Nanobody variants against a DUF2383 protein

The target is a DUF2383 domain-containing protein from Actinomycetota. The site is a largely helical surface with a loop at its edge, where small hydrophobic residues and exposed aromatic rings lie among charged side chains.

Target sequence: MSYTTEEGRERILGDIALAADQLALAVAALGEAYEELDERTADQLESALFRPASQAYGRLRRTHAEFAQRSGLPGQSFERSSGGMHSADPRVYVERAVQAIEEADHVLAELQDSMLPVEVGDRELREGLSAVREAIGNLPAHAQRLMRAQGR

The binder is a nanobody (VHH), and it starts from this sequence: EVQLVESGGGVVQPGGSLRLSCAASGFTFSKKIMSWVRQAPGKGPEWVSSILWSGGTALYADSVKGRFTISRDNSKNTLYLQMNSLRPEDTALYYCARDVLFQALLGHPIYLDHSSQGTLVTVSS

Co-folded model of the target and the binder:
């Protein structure tokens, strides 16, 4: 599908905002899981999941803001209504985080596959998208390993 | 009751440095993500930096990245902010806070869950 230049930039900003909202949900869910885990598992969750997800979120927010500025378009509010997450089981929170990470990666992958980031000719945008996907790509597998060890 | 007591502010010239401290009591310090939040005259609270539970990972607002360093000492229940290369726009009342990283990441208004005076940082020539 071919877009006008402005339509392409608007779609890019919209898709990045959707992915960023999902990463924000993942980070929030991982924070909830931390409080319900034993000290050793919580430390592993922090280093293997929370840190990279939080850094990826920050990078994606920055990529969005800088692209909006270079494009002369208004920034987008990153609003997210709180979901009713109510559980003492840390596995529930980790599973929600994994789902959100996978959705964020899916949105960014489809954006890259559309070739819109190449067509708008913005190298910093392409680098930001690739860096975020690289940072989050292995997190679901790390989460499965962490929860499998907890289940023993 | 939760108490967070900030100190270390002062008046410095642009390019100067300050080190802020925050003494915490009334909660399990090591189980909380700790943050610095600042409020400039006439503006709302602005998230500055957070440090995760262990102290091994820190996050920064773009406006301070590379100039400020957050750290914590869980054995002393103390949070720190080393501020270098200070600019006039860093002038603000600085507060430490618990758990505001999620509010900042979600784009929610930042709410401090305690009363404190903060510590004033003034950067002027």
């Amino acid at each position: 599908m071919s877009y006008t230049t402005e339509e392409g930039r608007e779609r890019i900003l919209g898709d990045i905002a959707l992915a960023a909202d999902q990463l924000a949900l993942a980070v929030a869910a991982l924070g909830e899981a931390y409080e319900e885990l034993d000290e050793r598992t919580a430390d592993q969750l922090e280093s293997a999941l929370f840190r990279p997800a939080s850094q990826a979120y920050g990078r994606l927010r920055r990529t969005h803001a800088e692209f909006a500025q270079r494009s002369g378009l208004p920034g987008q509010s990153f609003e997210r209504s709180s979901g009713g997450m109510h559980s003492a089981d840390p596995r529930v929170y980790v599973e929600r985080a994994v789902q959100a990470i996978e959705e964020a990666d899916h949105v960014l992958a489809e954006l890259q596959d559309s070739m819109l980031p190449v067509e708008v000719g913005d190298r910093e945008l392409r680098e930001g998208l690739s860096a975020v996907r690289e940072a989050i790509g292995n997190l679901p597998a790390h989460a499965q390993r962490l929860m499998r060890a907890q289940g023993r | 009751e939760v108490q967070l007591v900030e100190s270390g502010g002062g008046v410095v010239q642009p390019g100067g440095s300050l080190r802020l401290s925050c003494a915490a009591s009334g909660f399990t310090f090591s189980k909380k993500i700790m943050s610095w939040v600042r409020q400039a005259p006439g503006k709302g609270p602005e998230w500055v930096s957070s440090i995760l539970w262990s102290g091994g990972t820190a996050l920064y607002a773009d406006s301070v990245k590379g100039r400020f360093t957050i750290s914590r000492d869980n054995s002393k229940n103390t949070l720190y902010l080393q501020m270098n290369s200070l600019r006039p726009e860093d002038t603000a009342l600085y507060y430490c806070a618990r758990d505001v990283l999620f509010q900042a990441l979600l784009g929610h208004p930042i709410y401090l869950d305690h009363s404190s005076q903060g510590t004033l940082v003034t950067v002027s020539s």

All structures and binding outcomes here are computational estimates, and none has been measured. Residues are numbered sequentially along each chain, not by an antibody numbering scheme.

In the starting model, the nanobody's three binding loops meet around target Phe50: Ile33 from CDR1, Leu52 and Trp53 from CDR2, and Leu101 and Phe102 from CDR3. Each round alters the working design, meaning the best design so far, and is compared with it.

1. T57D replaces a CDR2 threonine that rests against target Arg51. The modelled interaction stays about the same, and the threonine remains. The aspartate keeps the contact and adds a salt bridge to Arg51, but binder Phe102 loses its packing against target Val27, Gly31 and Phe50. The gain and the loss may cancel.

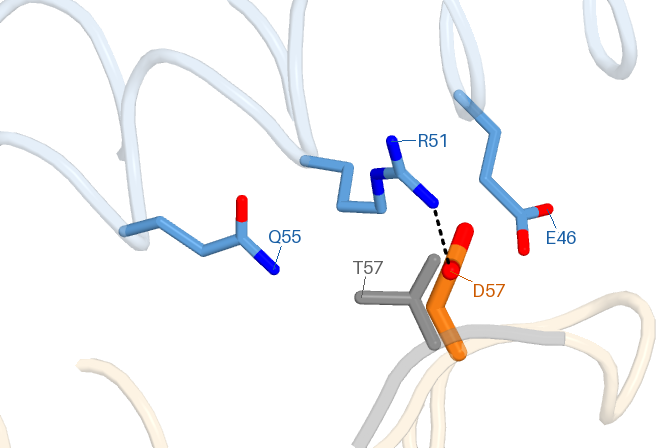
T57D near target Glu46, Arg51 and Gln55, with the old side chain in gray, the new one in orange and target residues in blue. Here and below, any dashes link polar atoms that lie close in one sampled model; the text follows the consensus of the predictions, so the two can differ.

2. T57Y exchanges the same threonine, beside target Arg51, for tyrosine. The modelled interaction gets stronger, and Tyr57 enters the working design. It lies against both Arg51 and Gln55 of the target, so the benefit probably comes from a broad, flat side chain covering more of the helix.

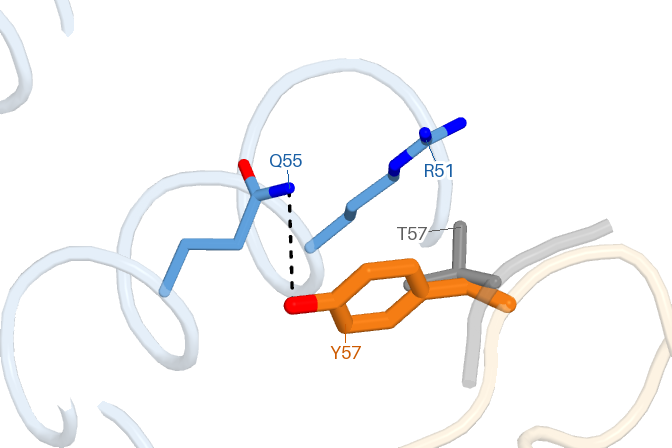
T57Y beside target Arg51 and Gln55.

3. Y57F removes the hydroxyl from binder Tyr57, which contacts target Arg51 and Gln55. Predicted binding is essentially unchanged, so tyrosine stays. Phenylalanine reaches the same residues, suggesting that the ring matters more than the hydroxyl.

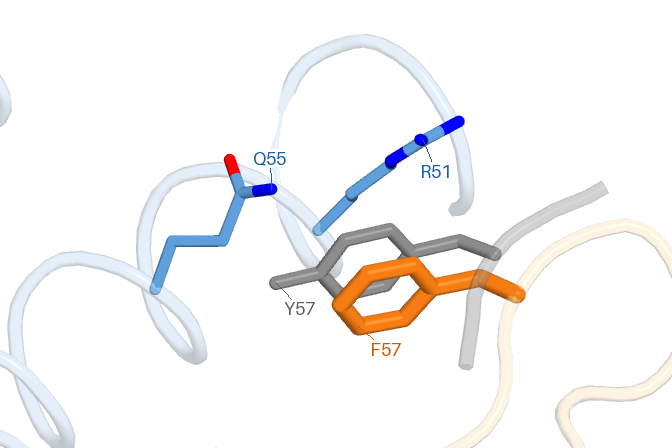
Y57F with target Arg51 and Gln55.

4. S54N alters a CDR2 serine that hydrogen bonds to target Glu46 through both backbone and side chain. The modelled interaction gets much weaker, and serine is retained. Asparagine still bonds to Glu46, but the backbone bond is gone, while a new one appears between binder Gly56 and target Arg51. The larger side chain may make the loop sit less favorably in this pose.

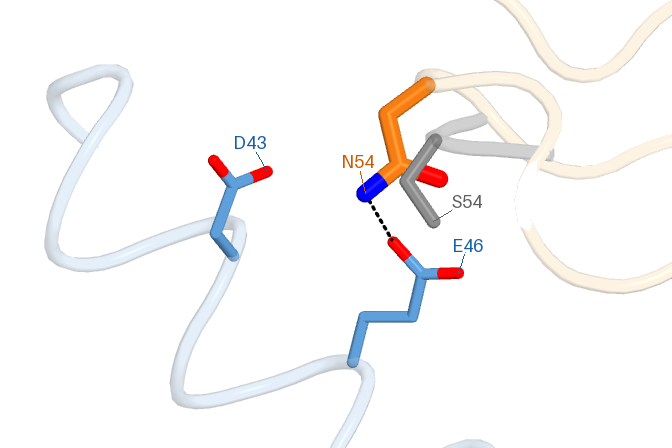
S54N near target Asp43 and Glu46.

5. Y57L puts leucine in place of the binder tyrosine lying along target Arg51 and Gln55. The result is a much weaker modelled interaction, and the replacement is dropped. Leucine touches Arg51 but no longer Gln55. Hydrophobic character alone seems insufficient here, since a branched side chain lacks the reach and flat face of a ring.

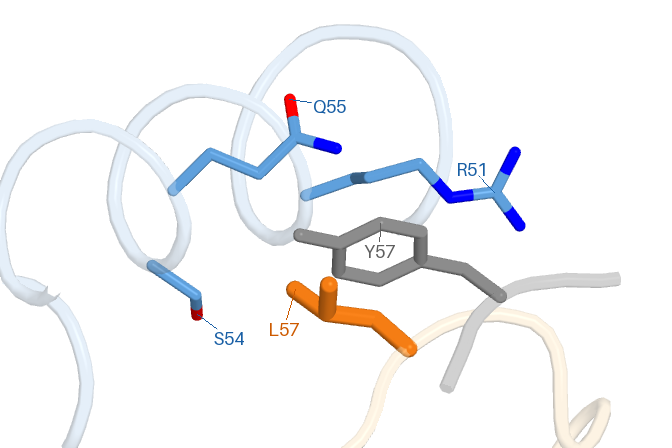
Y57L with target Arg51, Ser54 and Gln55.

6. I33M changes the CDR1 isoleucine that leans on target Phe50. The modelled interaction weakens, so Ile33 stays. Methionine also touches Phe50, and the contacts do not explain the difference. One possibility is that its more flexible chain costs more to hold in place.

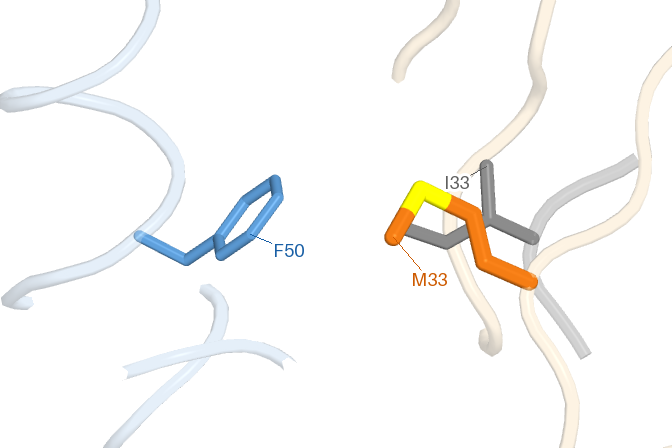
I33M next to target Phe50.

7. S54D and L101A come together, replacing the CDR2 serine bonded to target Glu46 and a CDR3 leucine resting on target Phe50. Predicted binding becomes much weaker, and neither is kept. Asp54 brings a negative charge close to Glu46, and Ala101 makes no lasting contact. The pose also shifts, and binder Tyr57 loses target Gln55. Charge repulsion and lost packing are both plausible causes, which this round cannot separate.

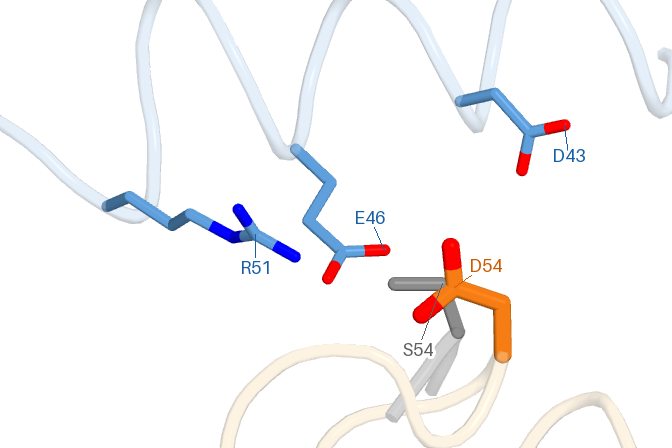
S54D among target Asp43, Glu46 and Arg51.

8. F102K puts lysine in place of a CDR3 phenylalanine that contacts target Val27, Ala28, Gly31 and Phe50. The modelled interaction gets stronger, and Lys102 is carried forward. It lies against target Ala28 and Glu32, forming a salt bridge with the latter, and the nanobody shifts its pose. Binder Ile33 gains packing on target Gly31 and Tyr34 and a backbone hydrogen bond to Glu35, while binder Trp53 leaves target Gly31, Glu46 and Phe50. The gain may owe as much to this new seating as to the charge pair.

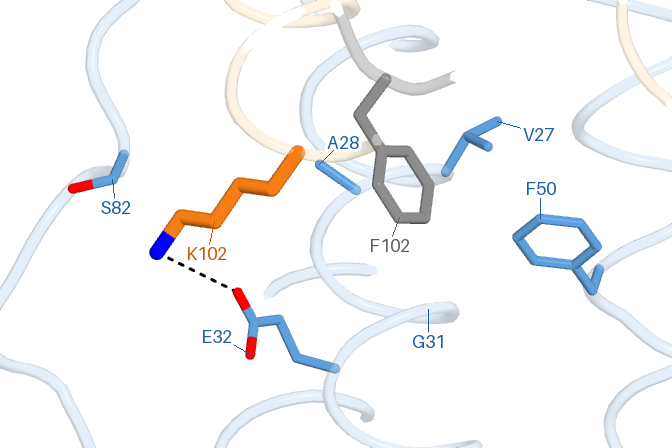
F102K with target Val27, Ala28, Gly31, Glu32 and Phe50.

9. W53Y and S54R change neighbors in CDR2. In the shifted pose, binder Trp53 hydrogen bonds to target Tyr34 and touches both it and Glu39, while binder Ser54 bonds to target Glu46. The pair strengthens the modelled interaction, and both join the working design. Tyr53 packs against Tyr34 and makes backbone hydrogen bonds with it. Arg54 adds its own backbone bond to Tyr34 and stretches along target Glu39 and Asp43, forming salt bridges with them. A long side chain plausibly suits this acidic patch, though neither replacement can be credited alone.

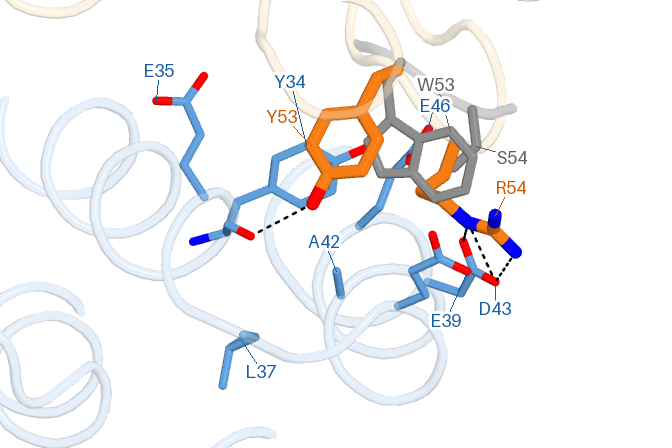
W53Y and S54R near target Tyr34, Glu39, Asp43 and Glu46.

10. H108L replaces a CDR3 histidine that hydrogen bonds to the backbone of Arg80 in the target's loop. The modelled interaction holds about level, and histidine stays. Leucine gives up that bond and touches target Ser82 instead, apparently an even trade at the edge of the site.

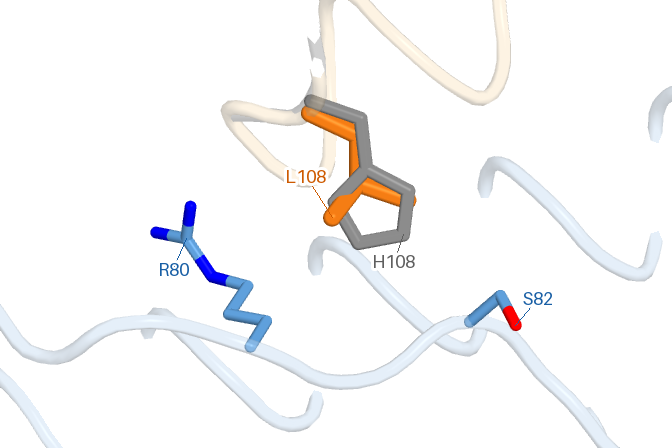
H108L beside target Arg80 and Ser82.

11. G55S adds a side chain to a CDR2 glycine whose backbone hydrogen bonds to target Glu46. Predicted binding gets stronger, and Ser55 is adopted. The bond to Glu46 now comes from the serine side chain, and elsewhere a salt bridge between binder Lys32 and target Glu35 is lost. The hydroxyl may meet the carboxylate at a better angle, or serine may steady the loop by being less flexible than glycine.

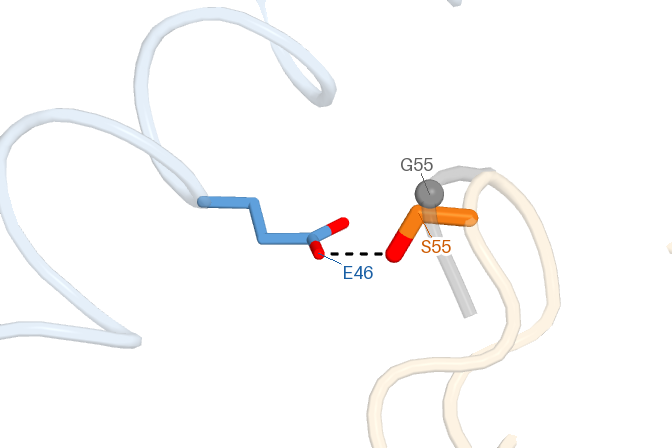
G55S next to target Glu46.

12. L105D and L106D put aspartates in CDR3, where Leu105 covers target Val27 and Ala28, and Leu106 covers target Leu25 and Ala28. The modelled interaction gets weaker, so the leucines remain. Asp105 only grazes target Ser82, and Asp106 finds no stable partner. Binder Tyr53 loses a backbone bond to target Tyr34 and binder Lys102 leaves target Ala28, although binder Lys32 regains its salt bridge to target Glu35. Charged groups that favor water are probably poor cover for this nonpolar patch, but each replacement's share is unknown.

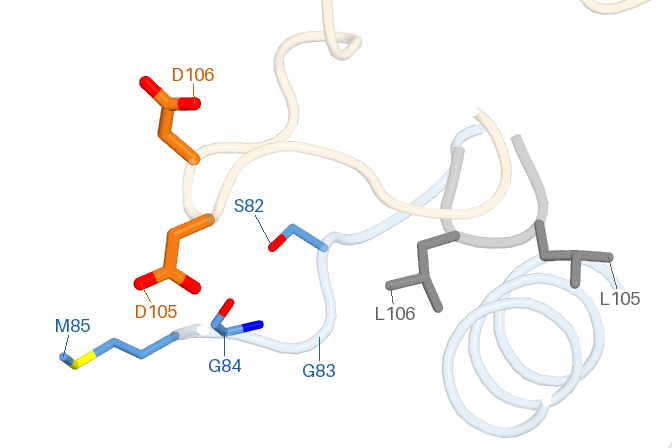
L105D and L106D near target Ser82, Gly83, Gly84 and Met85, with the old binder overlaid on the new pose.

13. Y57K places lysine at binder Tyr57, which by now rests on target Phe50, Arg51 and Ser54. The modelled interaction is much weaker, and tyrosine is kept. The variant cannot be placed reliably on the target, so its contacts are uncertain. Losing the ring and bringing a positive charge toward Arg51 are reasonable suspects.

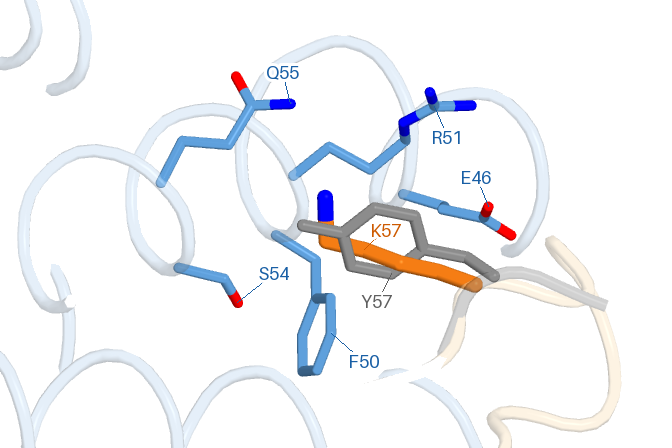
Y57K overlaid on the earlier design's pose, with target Glu46, Phe50, Arg51, Ser54 and Gln55.

14. L106K swaps the CDR3 leucine on target Leu25 and Ala28 for lysine. There is little change in predicted binding, and Leu106 stays. Lysine preserves that packing, presumably through its hydrocarbon stem, and adds a salt bridge to target Glu32. Binder Leu105 gains target Ala24, while binder Lys102 loses Ala28. The new bridge may add little because Lys102 already pairs with Glu32.

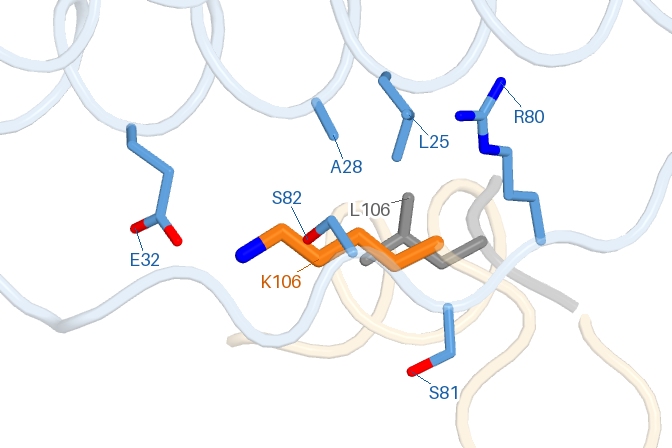
L106K with target Leu25, Ala28, Glu32 and the loop from Arg80 to Ser82.

15. L52V shortens a CDR2 leucine nestled among target Tyr34, Glu46 and Phe50. This weakens the modelled interaction, and leucine is retained. Valine still meets the aromatic residues but falls short of Glu46, and binder Arg54 loses its packing against Tyr34. The extra length of leucine probably fills this space better.

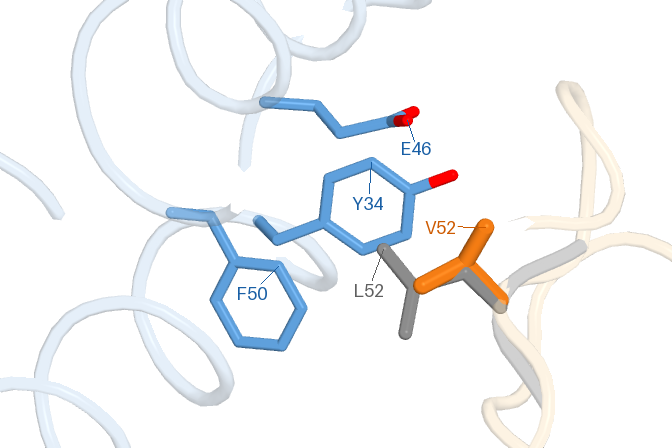
L52V among target Tyr34, Glu46 and Phe50.

16. Y57R substitutes arginine for the binder tyrosine on target Phe50, Arg51 and Ser54. The modelled interaction gets much weaker, leaving the working design as it was. Arginine touches Phe50 and Arg51 but misses target Ser54, and it sets its positive charge close to that of Arg51. Binder Arg54 also loses its salt bridge to target Glu39. Repulsion likely contributes, though the leucine variant suggests that losing the ring is costly in itself.

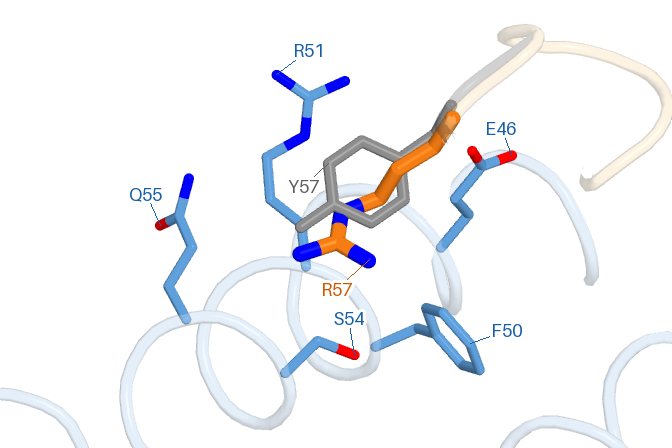
Y57R with target Glu46, Phe50, Arg51, Ser54 and Gln55.

17. R54L replaces the CDR2 arginine that packs along target Tyr34, Glu39 and Asp43, with a backbone bond to the tyrosine and salt bridges to the acids. The modelled interaction is about as strong as before, and Arg54 stays. Leucine keeps the backbone bond and the packing, and also touches target Ala42. Either the salt bridges contribute little, or the added packing makes up for them.

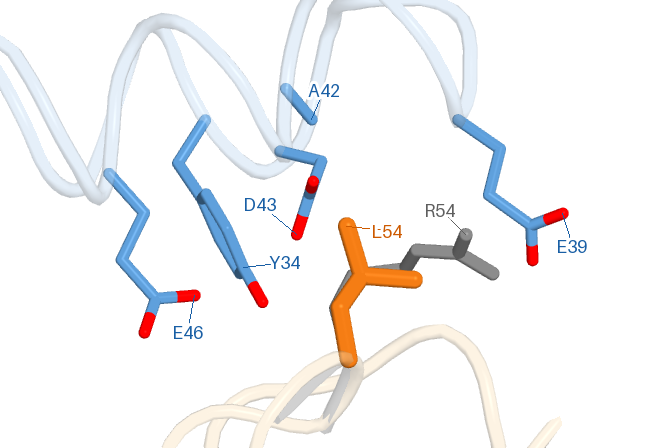
R54L near target Tyr34, Glu39, Ala42 and Asp43.

The best design overall is the one from round 11, carrying W53Y, S54R, G55S, T57Y and F102K. Its modelled interaction is much stronger than that of the start, and its interface is predicted with confidence.

Final sequence: EVQLVESGGGVVQPGGSLRLSCAASGFTFSKKIMSWVRQAPGKGPEWVSSILYRSGYALYADSVKGRFTISRDNSKNTLYLQMNSLRPEDTALYYCARDVLKQALLGHPIYLDHSSQGTLVTVSS

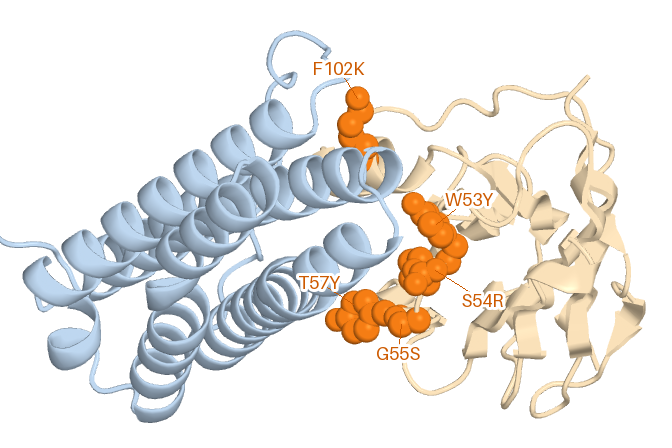
The final complex, with the target in pale blue, the binder in pale orange and side chains that differ from the start as orange spheres.

The predictions favor a binder whose CDR2 fits closely over the target surface from Tyr34 to Ser54. Binder position 57 does best with an aromatic ring, which in the final model covers target Phe50, Arg51 and Ser54. Position 52 prefers leucine to valine, and position 55 prefers a serine that can bond to target Glu46. Binder Tyr53 and Arg54 are favored as a pair around target Tyr34, with leucine serving about equally at 54, so packing and backbone bonding may matter more there than charge.

In the other loops, the models prefer isoleucine to methionine at binder position 33, and lysine to phenylalanine at 102, within reach of target Glu32. Positions 105 and 106 appear to need hydrocarbon to lay over target Leu25, Val27 and Ala28, which lysine can also supply at 106. Position 108 accepts histidine or leucine.

The predictions argue against leucine or a positive charge at binder position 57, and against aspartates at 105 and 106 together. In the earlier pose, they also disfavor asparagine at 54, and aspartate there combined with alanine at 101. An added salt bridge does not reliably strengthen predicted binding to this target, so it is best judged alongside the packing gained or lost around it.